# Designing a minibinder against a Halobacillus hydrolase

The target was an SGNH/GDSL hydrolase family protein from Halobacillus, possibly a single domain of it. Its site was a helical surface mixing hydrophobic and polar side chains. All structures and binding outcomes here were computed, never measured in an assay.

Target sequence: MKKIGLLLFLLLWMTGSAHVYSSEKQITALGDSIPYGYQLTPGNKQASPQAFPYLIGEKSGMAVHNLSVPGLTSGELLQELKTNKAVRKTVADSDYVLLYIGGNDLLNFLKQNDPGHGVDLEKAAPVIRNLIYNVYSTILEIDALTDGEIFIYNLYNPYPAASDQLNAPLAYINKQYQSLVQLVRHFASVTLLDAYEVFDGHPEYIIERDVHPNKKGQEKLAELGWNQLKKKL

Starting binder: EKRFRLEDLTEEDVKGMSRKDIKDLIAEAMRKYDDLDLLEELADIFDAAGGSGRPSKGGQALYNIIKALQDNQ

In silico complex, binder last:
Amino acid sequence: MKKIGLLLFLLLWMTGSAHVYSSEKQITALGDSIPYGYQLTPGNKQASPQAFPYLIGEKSGMAVHNLSVPGLTSGELLQELKTNKAVRKTVADSDYVLLYIGGNDLLNFLKQNDPGHGVDLEKAAPVIRNLIYNVYSTILEIDALTDGEIFIYNLYNPYPAASDQLNAPLAYINKQYQSLVQLVRHFASVTLLDAYEVFDGHPEYIIERDVHPNKKGQEKLAELGWNQLKKKL
Amino acid sequence: EKRFRLEDLTEEDVKGMSRKDIKDLIAEAMRKYDDLDLLEELADIFDAAGGSGRPSKGGQALYNIIKALQDNQ
């Protein structure tokens, strides 16, 4: 009888120490194709388990609610946060929010304004202003819904071969993200994650002939996010 | 629901500004003024004011920036 009781105790201890993975805390991911893991799931019919939000969930032991939408712009995200009751409830229940948005705003501008002649700042300025307004408003909408910590990624260069034309405008956009977080941290719990620096000089993090991160790129985004999030545990 | 608007903001309004009022006015200014350095300027002023503990200092700084932008139109 005493040997059976000890065996049950050891089994409970081993399961508790080896595989018991329980957290009541929740991570919500908001954004575009990047947190979705676009091109990493057949037909893109669902978010990829290789996407960085799920990788952070694995590292942290937390549940992940991935609300990302391929192709989403900053304006569309803000509209969803203002009007979609299901999105608002999921964010309100979150302890941590991962935010990646703005890449499609940039790509849409580049499709209309060939960067081969350099980026026209007169045409870029209103696009950048609108992007930054939408990101500011998005962070504040999230803060109104939850006391959780907000982690926002900046933008990496989607066209490494065009770095000579894109580095200056991207540096300016990412300076705006930096100034935005510097300002908004007075009102909300927000941290900037420097995806631009992580991807700079690393074209092998991007899917060949595409703009989306490959598996390695997603791992690097997850590492970047996890290294900051774990400081808030 | 905004309590204050950029176009009729007065220095007296600063005394009554909440944190929400300040956030709403910043959003309006970002939409209205074509000043790409606005955020950096605001961020530096809020850092210098010692954080979010005193809305009246942030509100006054914001009012002064808005007034300067309006005077340059």

The binder had 73 residues, so every higher residue number belongs to the target. Binder helix 2 lay against Y133, Y136, L140 and F187, helix 3 ran from K175 to F187, and the loop between them reached A125, R129 and Y172. Each mutant was built on and compared with the parent, the best design so far.

## 1. F46M and S52G

The F46M/S52G mutant was predicted to engage the target far less strongly than the parent. In helix 3, the F46 ring had packed against L183, H186 and F187, whereas methionine reached only H186. Loop position 52 made no steady contact either way, so the lost ring was the likelier cause.

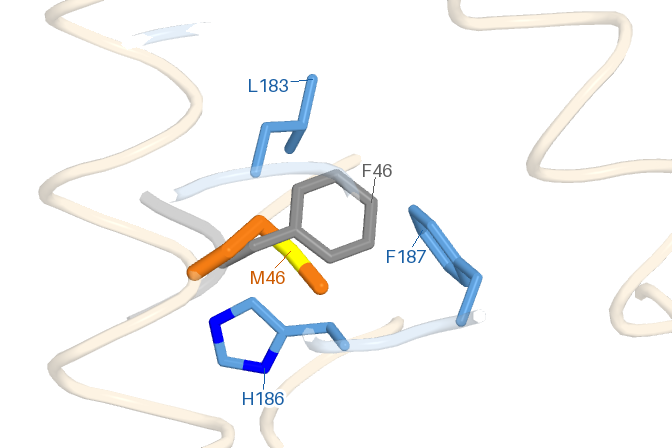
F46M beside target L183, H186 and F187, with the old side chain gray, the new one orange and target residues blue. Here and below, any dashes link polar atoms that lie close in one sampled model; the description keeps to bonds found in a majority of the models.

## 2. R19M, L36M, E40K and F46K

With these replacements, modelled engagement was far worse. M19 in helix 2 gave up arginine's hydrogen bond to the H186 backbone, and loop residue M36 lost A125. In helix 3, K40 replaced a salt bridge to K175 with a like charge, while K46 only grazed H186. Any of these could have contributed.

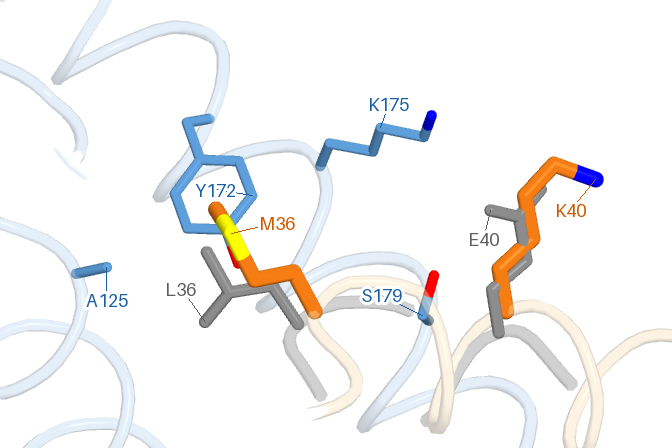
L36M and E40K with target A125, Y172, K175 and S179.

## 3. A43D and F46L

Under A43D and F46L, predicted affinity fell sharply. Both helix 3 positions lost L183, L46 also lost F187, and binder D44 and D47 stopped hydrogen bonding to Q182. A carboxylate probably suited the hydrophobic L183 poorly, and leucine lacked phenylalanine's reach.

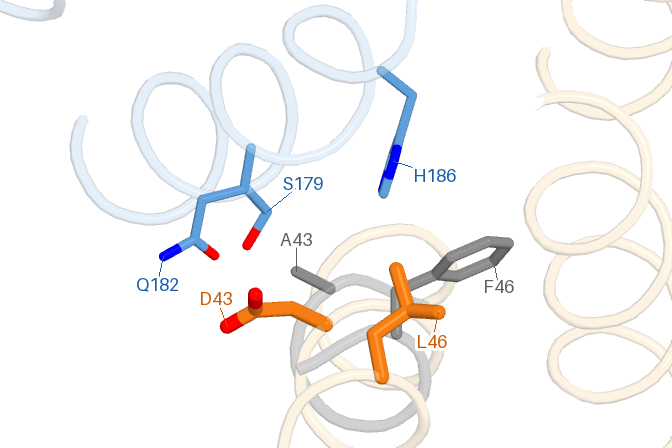
F46L and A43D near target S179, Q182 and H186, with the old binder laid onto the new pose.

## 4. R19Y, K23H, R31W and L42I

This mutant was computed to bind far more weakly than the parent. In helix 2, Y19 lost the bond to H186, H23 added packing on Y136 and V184, and W31 stayed on Y133. I42 in helix 3 kept L183. However, binder I22 and I26 both left F187, suggesting that the new rings disturbed the seating of helix 2.

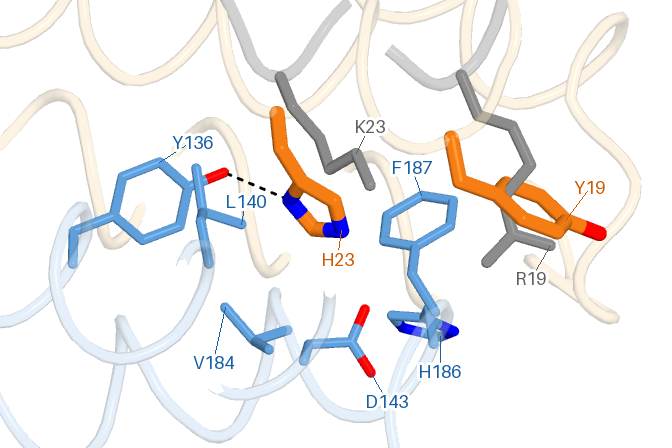
K23H and R19Y with target Y136, L140, D143, V184, H186 and F187.

## 5. K23Q, E40Q, G51M and S52G

With these in place, predicted engagement was better, and this mutant became the parent. Q23 kept lysine's contacts with Y136, L140 and F187. Q40 traded the K175 salt bridge for hydrogen bonds to K175, S179 and Q182, as an amide can both donate and accept. In the loop after helix 3, M51 added packing on H186 and F187, while G52 made no steady contact. Positions 40 and 51 plausibly helped, though neither was tested alone.

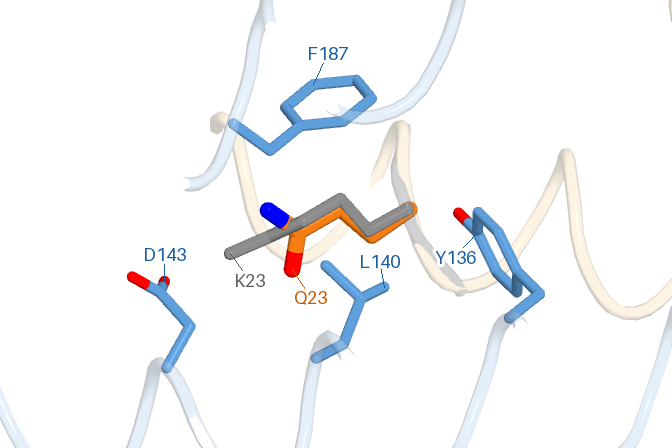
K23Q with target Y136, L140, D143 and F187.

## 6. A27G and R31K

Under this helix 2 pair, modelled affinity went down. The A27 methyl had rested against Y133 and Y136, which glycine hardly reached. K31 kept Y133 and gained a backbone hydrogen bond to R129. Glycine was the likelier culprit, since it removed packing and tends to destabilize helices.

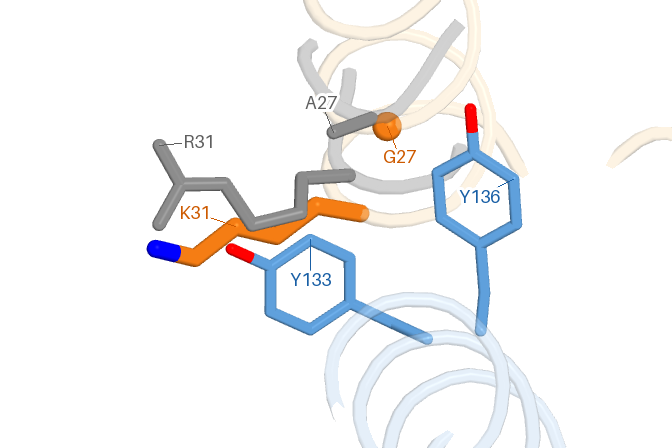
R31K and A27G beside target Y133 and Y136.

## 7. Q40F and D47N

The Q40F/D47N mutant engaged the target far less strongly in the prediction. F40 packed on I132, Q176, S179, L180 and L183 but surrendered glutamine's hydrogen bonds. Further along helix 3, neutral N47 lost the R185 salt bridge and the Q182 bond, and binder L36 let go of Y172 and Q176. Extra hydrophobic contact apparently could not repay these losses.

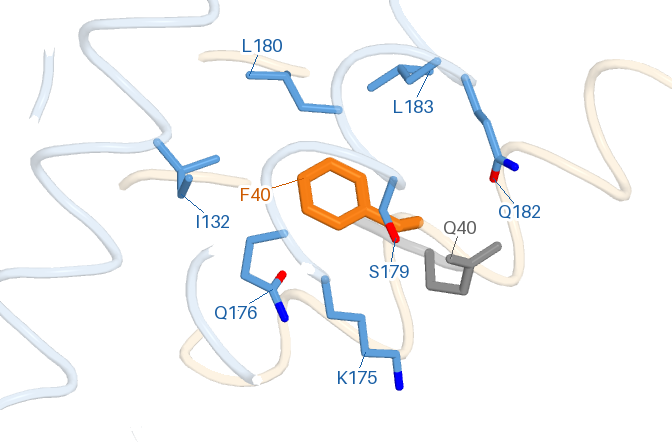
Q40F among target I132, K175, Q176, S179, L180, Q182 and L183.

## 8. R31E and L39K

With R31E and L39K, predicted engagement was far worse. No reliable pose emerged, leaving the new contacts unknown. R31 had leaned on Y133, and L39 in helix 3 on S179 and L180. Placing a charge against that largely hydrophobic patch was a plausible cause.

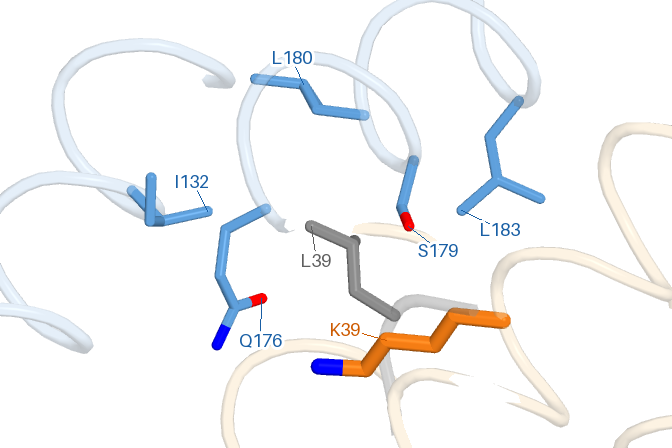
L39K with target I132, Q176, S179, L180 and L183.

## 9. R19T and L39I

Under these replacements, computed affinity went up, and both were carried forward. T19 packed on F187 in place of arginine's bond to the H186 backbone. I39 kept S179 and L180 and also touched L183. Better hydrophobic fit may have outweighed both that lost bond and the loss of the D47 salt bridge to R185.

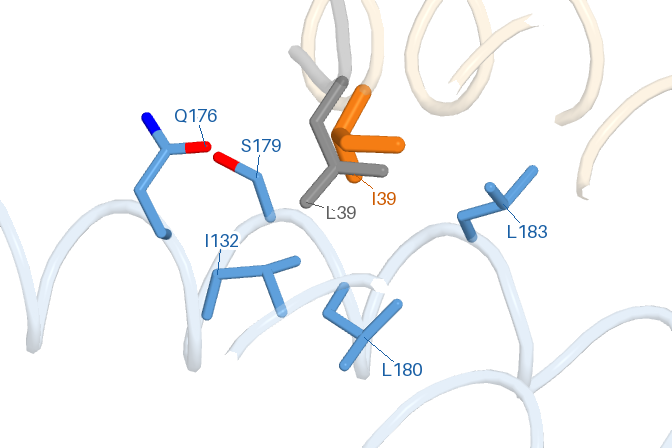
L39I with target I132, Q176, S179, L180 and L183.

## 10. Q23R, R31E, Y33F and M51G

This mutant was predicted to bind less strongly than the parent. R23 added a salt bridge to D143, E31 still packed on Y133, and loop residue F33 merely brushed R129, as tyrosine had. G51 formed a backbone hydrogen bond to H186 but lost methionine's packing on H186 and F187, perhaps the costliest change.

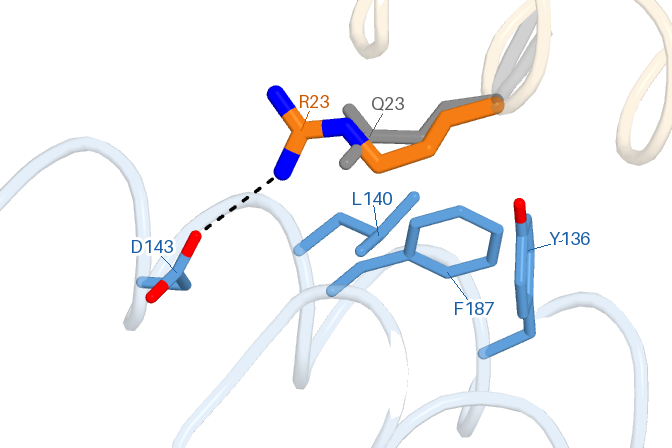
Q23R with target Y136, L140, D143 and F187.

## 11. Q23F, A27Y, R31I and Q40F

With these replacements, modelled engagement was far worse, and the binder could not be placed with confidence. The parent had held little A27 against Y136, with Q23 and R31 on the same helix face. Large rings may have crowded that face, and F40 could not supply glutamine's hydrogen bonds.

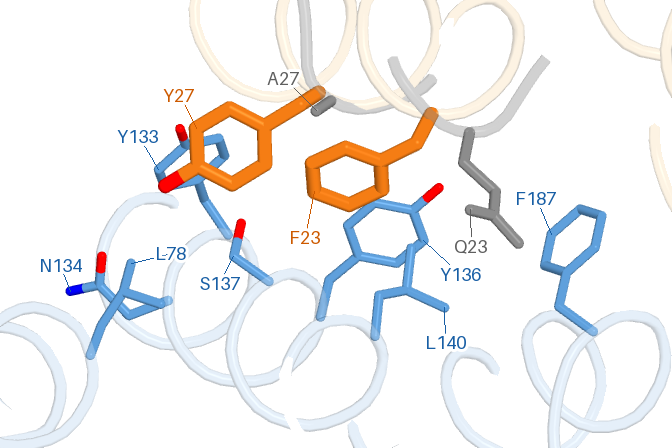
Q23F and A27Y laid onto the earlier design's pose, near target Y133, Y136, S137, L140 and F187.

## 12. D34E and F46M

Under D34E and F46M, predicted affinity dropped. In the loop, E34 packed against R129 instead of forming aspartate's salt bridge. M46 again lost L183 and F187, echoing the first mutant, although D47 regained its bridge to R185.

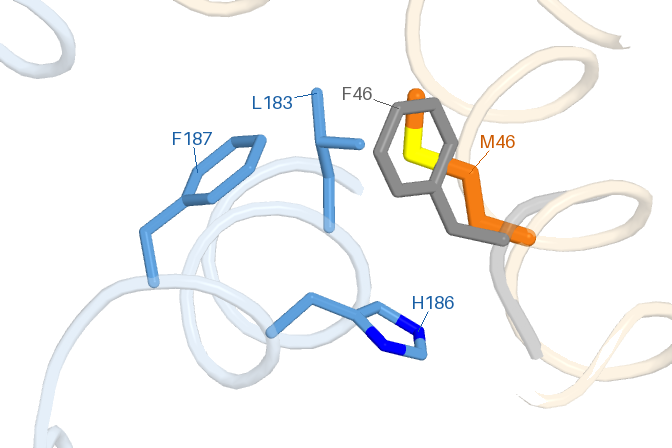
F46M with target L183, H186 and F187.

## 13. S18N and D37N

This mutant was computed to engage the target about as strongly as the parent, which was retained. Neither loop position 18 nor position 37 in helix 3 made steady target contact before or after, consistent with their tolerating these changes.

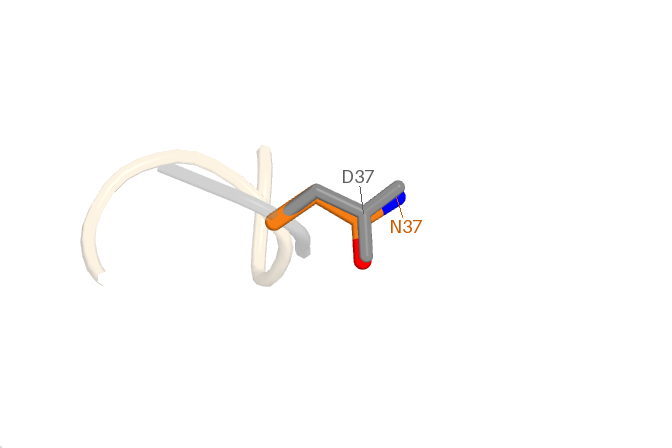
D37N, with no target residue close enough to be drawn.

## 14. D34E and I45A

With D34E and I45A, predicted engagement was better, giving a new parent. E34 again swapped the R129 salt bridge for packing, while position 45 in helix 3 had no steady contact as either residue. Binder L36 regained A125, and D47 regained R185, so the benefit may have been indirect. Since D34E appeared here too, F46M was the likelier cause of mutant 12's decline.

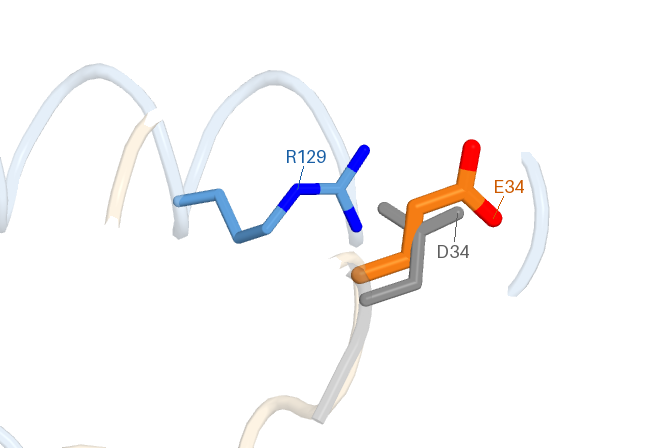
D34E beside target R129.

## 15. I26V, R31M, L42I and F46Y

Under these replacements, modelled affinity fell steeply. The shorter V26 in helix 2 kept Y136 but lost L183 and F187, and binder M30 lost I132. M31, I42 and Y46 kept their predecessors' contacts. Thinner hydrophobic packing was a reasonable explanation, though a cost from the others, including tyrosine's hydroxyl, could not be excluded.

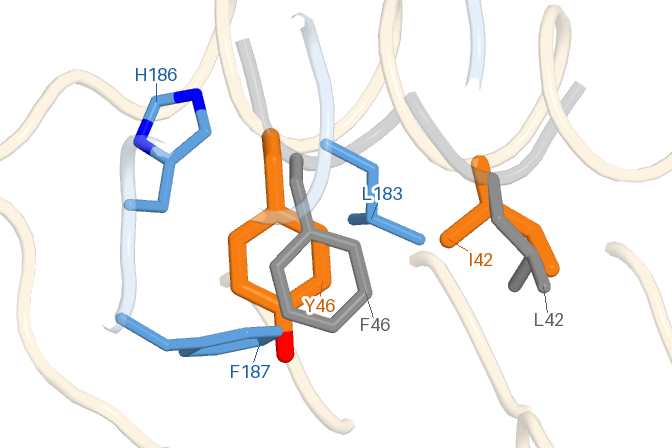
F46Y and L42I with target L183, H186 and F187.

## 16. M30I and M51Y

The M30I/M51Y mutant was predicted to bind about as strongly as the parent, and was not carried forward. I30 in helix 2 kept Y133 and Y136 but lost I132, which binder I39 picked up. Y51 added H186 to methionine's F187 contact. Gains and losses may have cancelled.

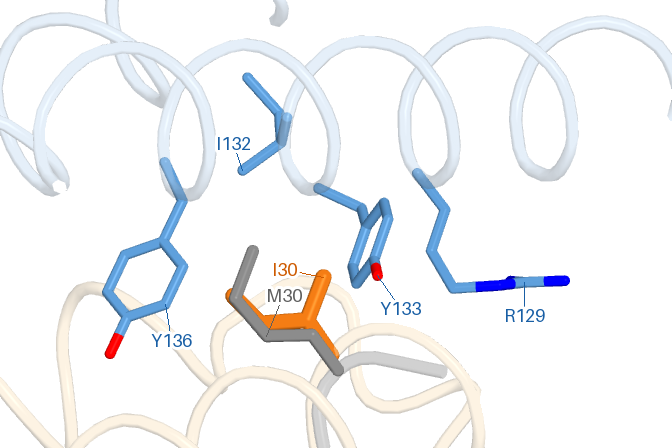
M30I with target R129, I132, Y133 and Y136.

## What the predictions favored

The best design was mutant 14, carrying R19T, K23Q, D34E, L39I, E40Q, I45A, G51M and S52G. Its predicted binding was far better than the starting binder's, and its interface was modelled with confidence.

Final binder: EKRFRLEDLTEEDVKGMSTKDIQDLIAEAMRKYEDLDLIQELADAFDAAGMGGRPSKGGQALYNIIKALQDNQ

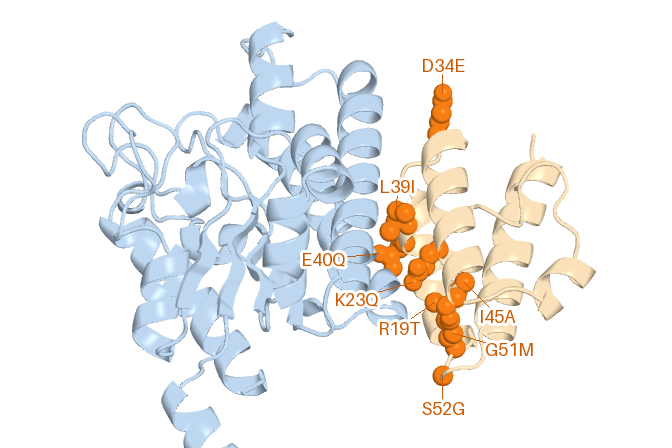
The final complex, with the target pale blue, the binder pale orange and side chains that differ from the start as orange spheres.

Replacements always came in groups, so individual preferences remained inferences. The predictions favored hydrophobic cover over L183 and F187, centered on binder F46 and I26, supported by T19, I22, I39, L42 and A43, and extended by methionine or tyrosine at 51. The target's Y133 and Y136 suited a small alanine at 27 and a hydrophobic side chain at 30, while L36 held the loop against Y172 and Q176.

Along the polar edge, they favored glutamine at 40, facing K175, S179 and Q182, and aspartates at 44 and 47, facing Q182, R185 and H186. They argued against replacing F46, shortening I26, putting glycine at 27 or 51, charging 39 or 43, and placing rings at 23, 27 or 40.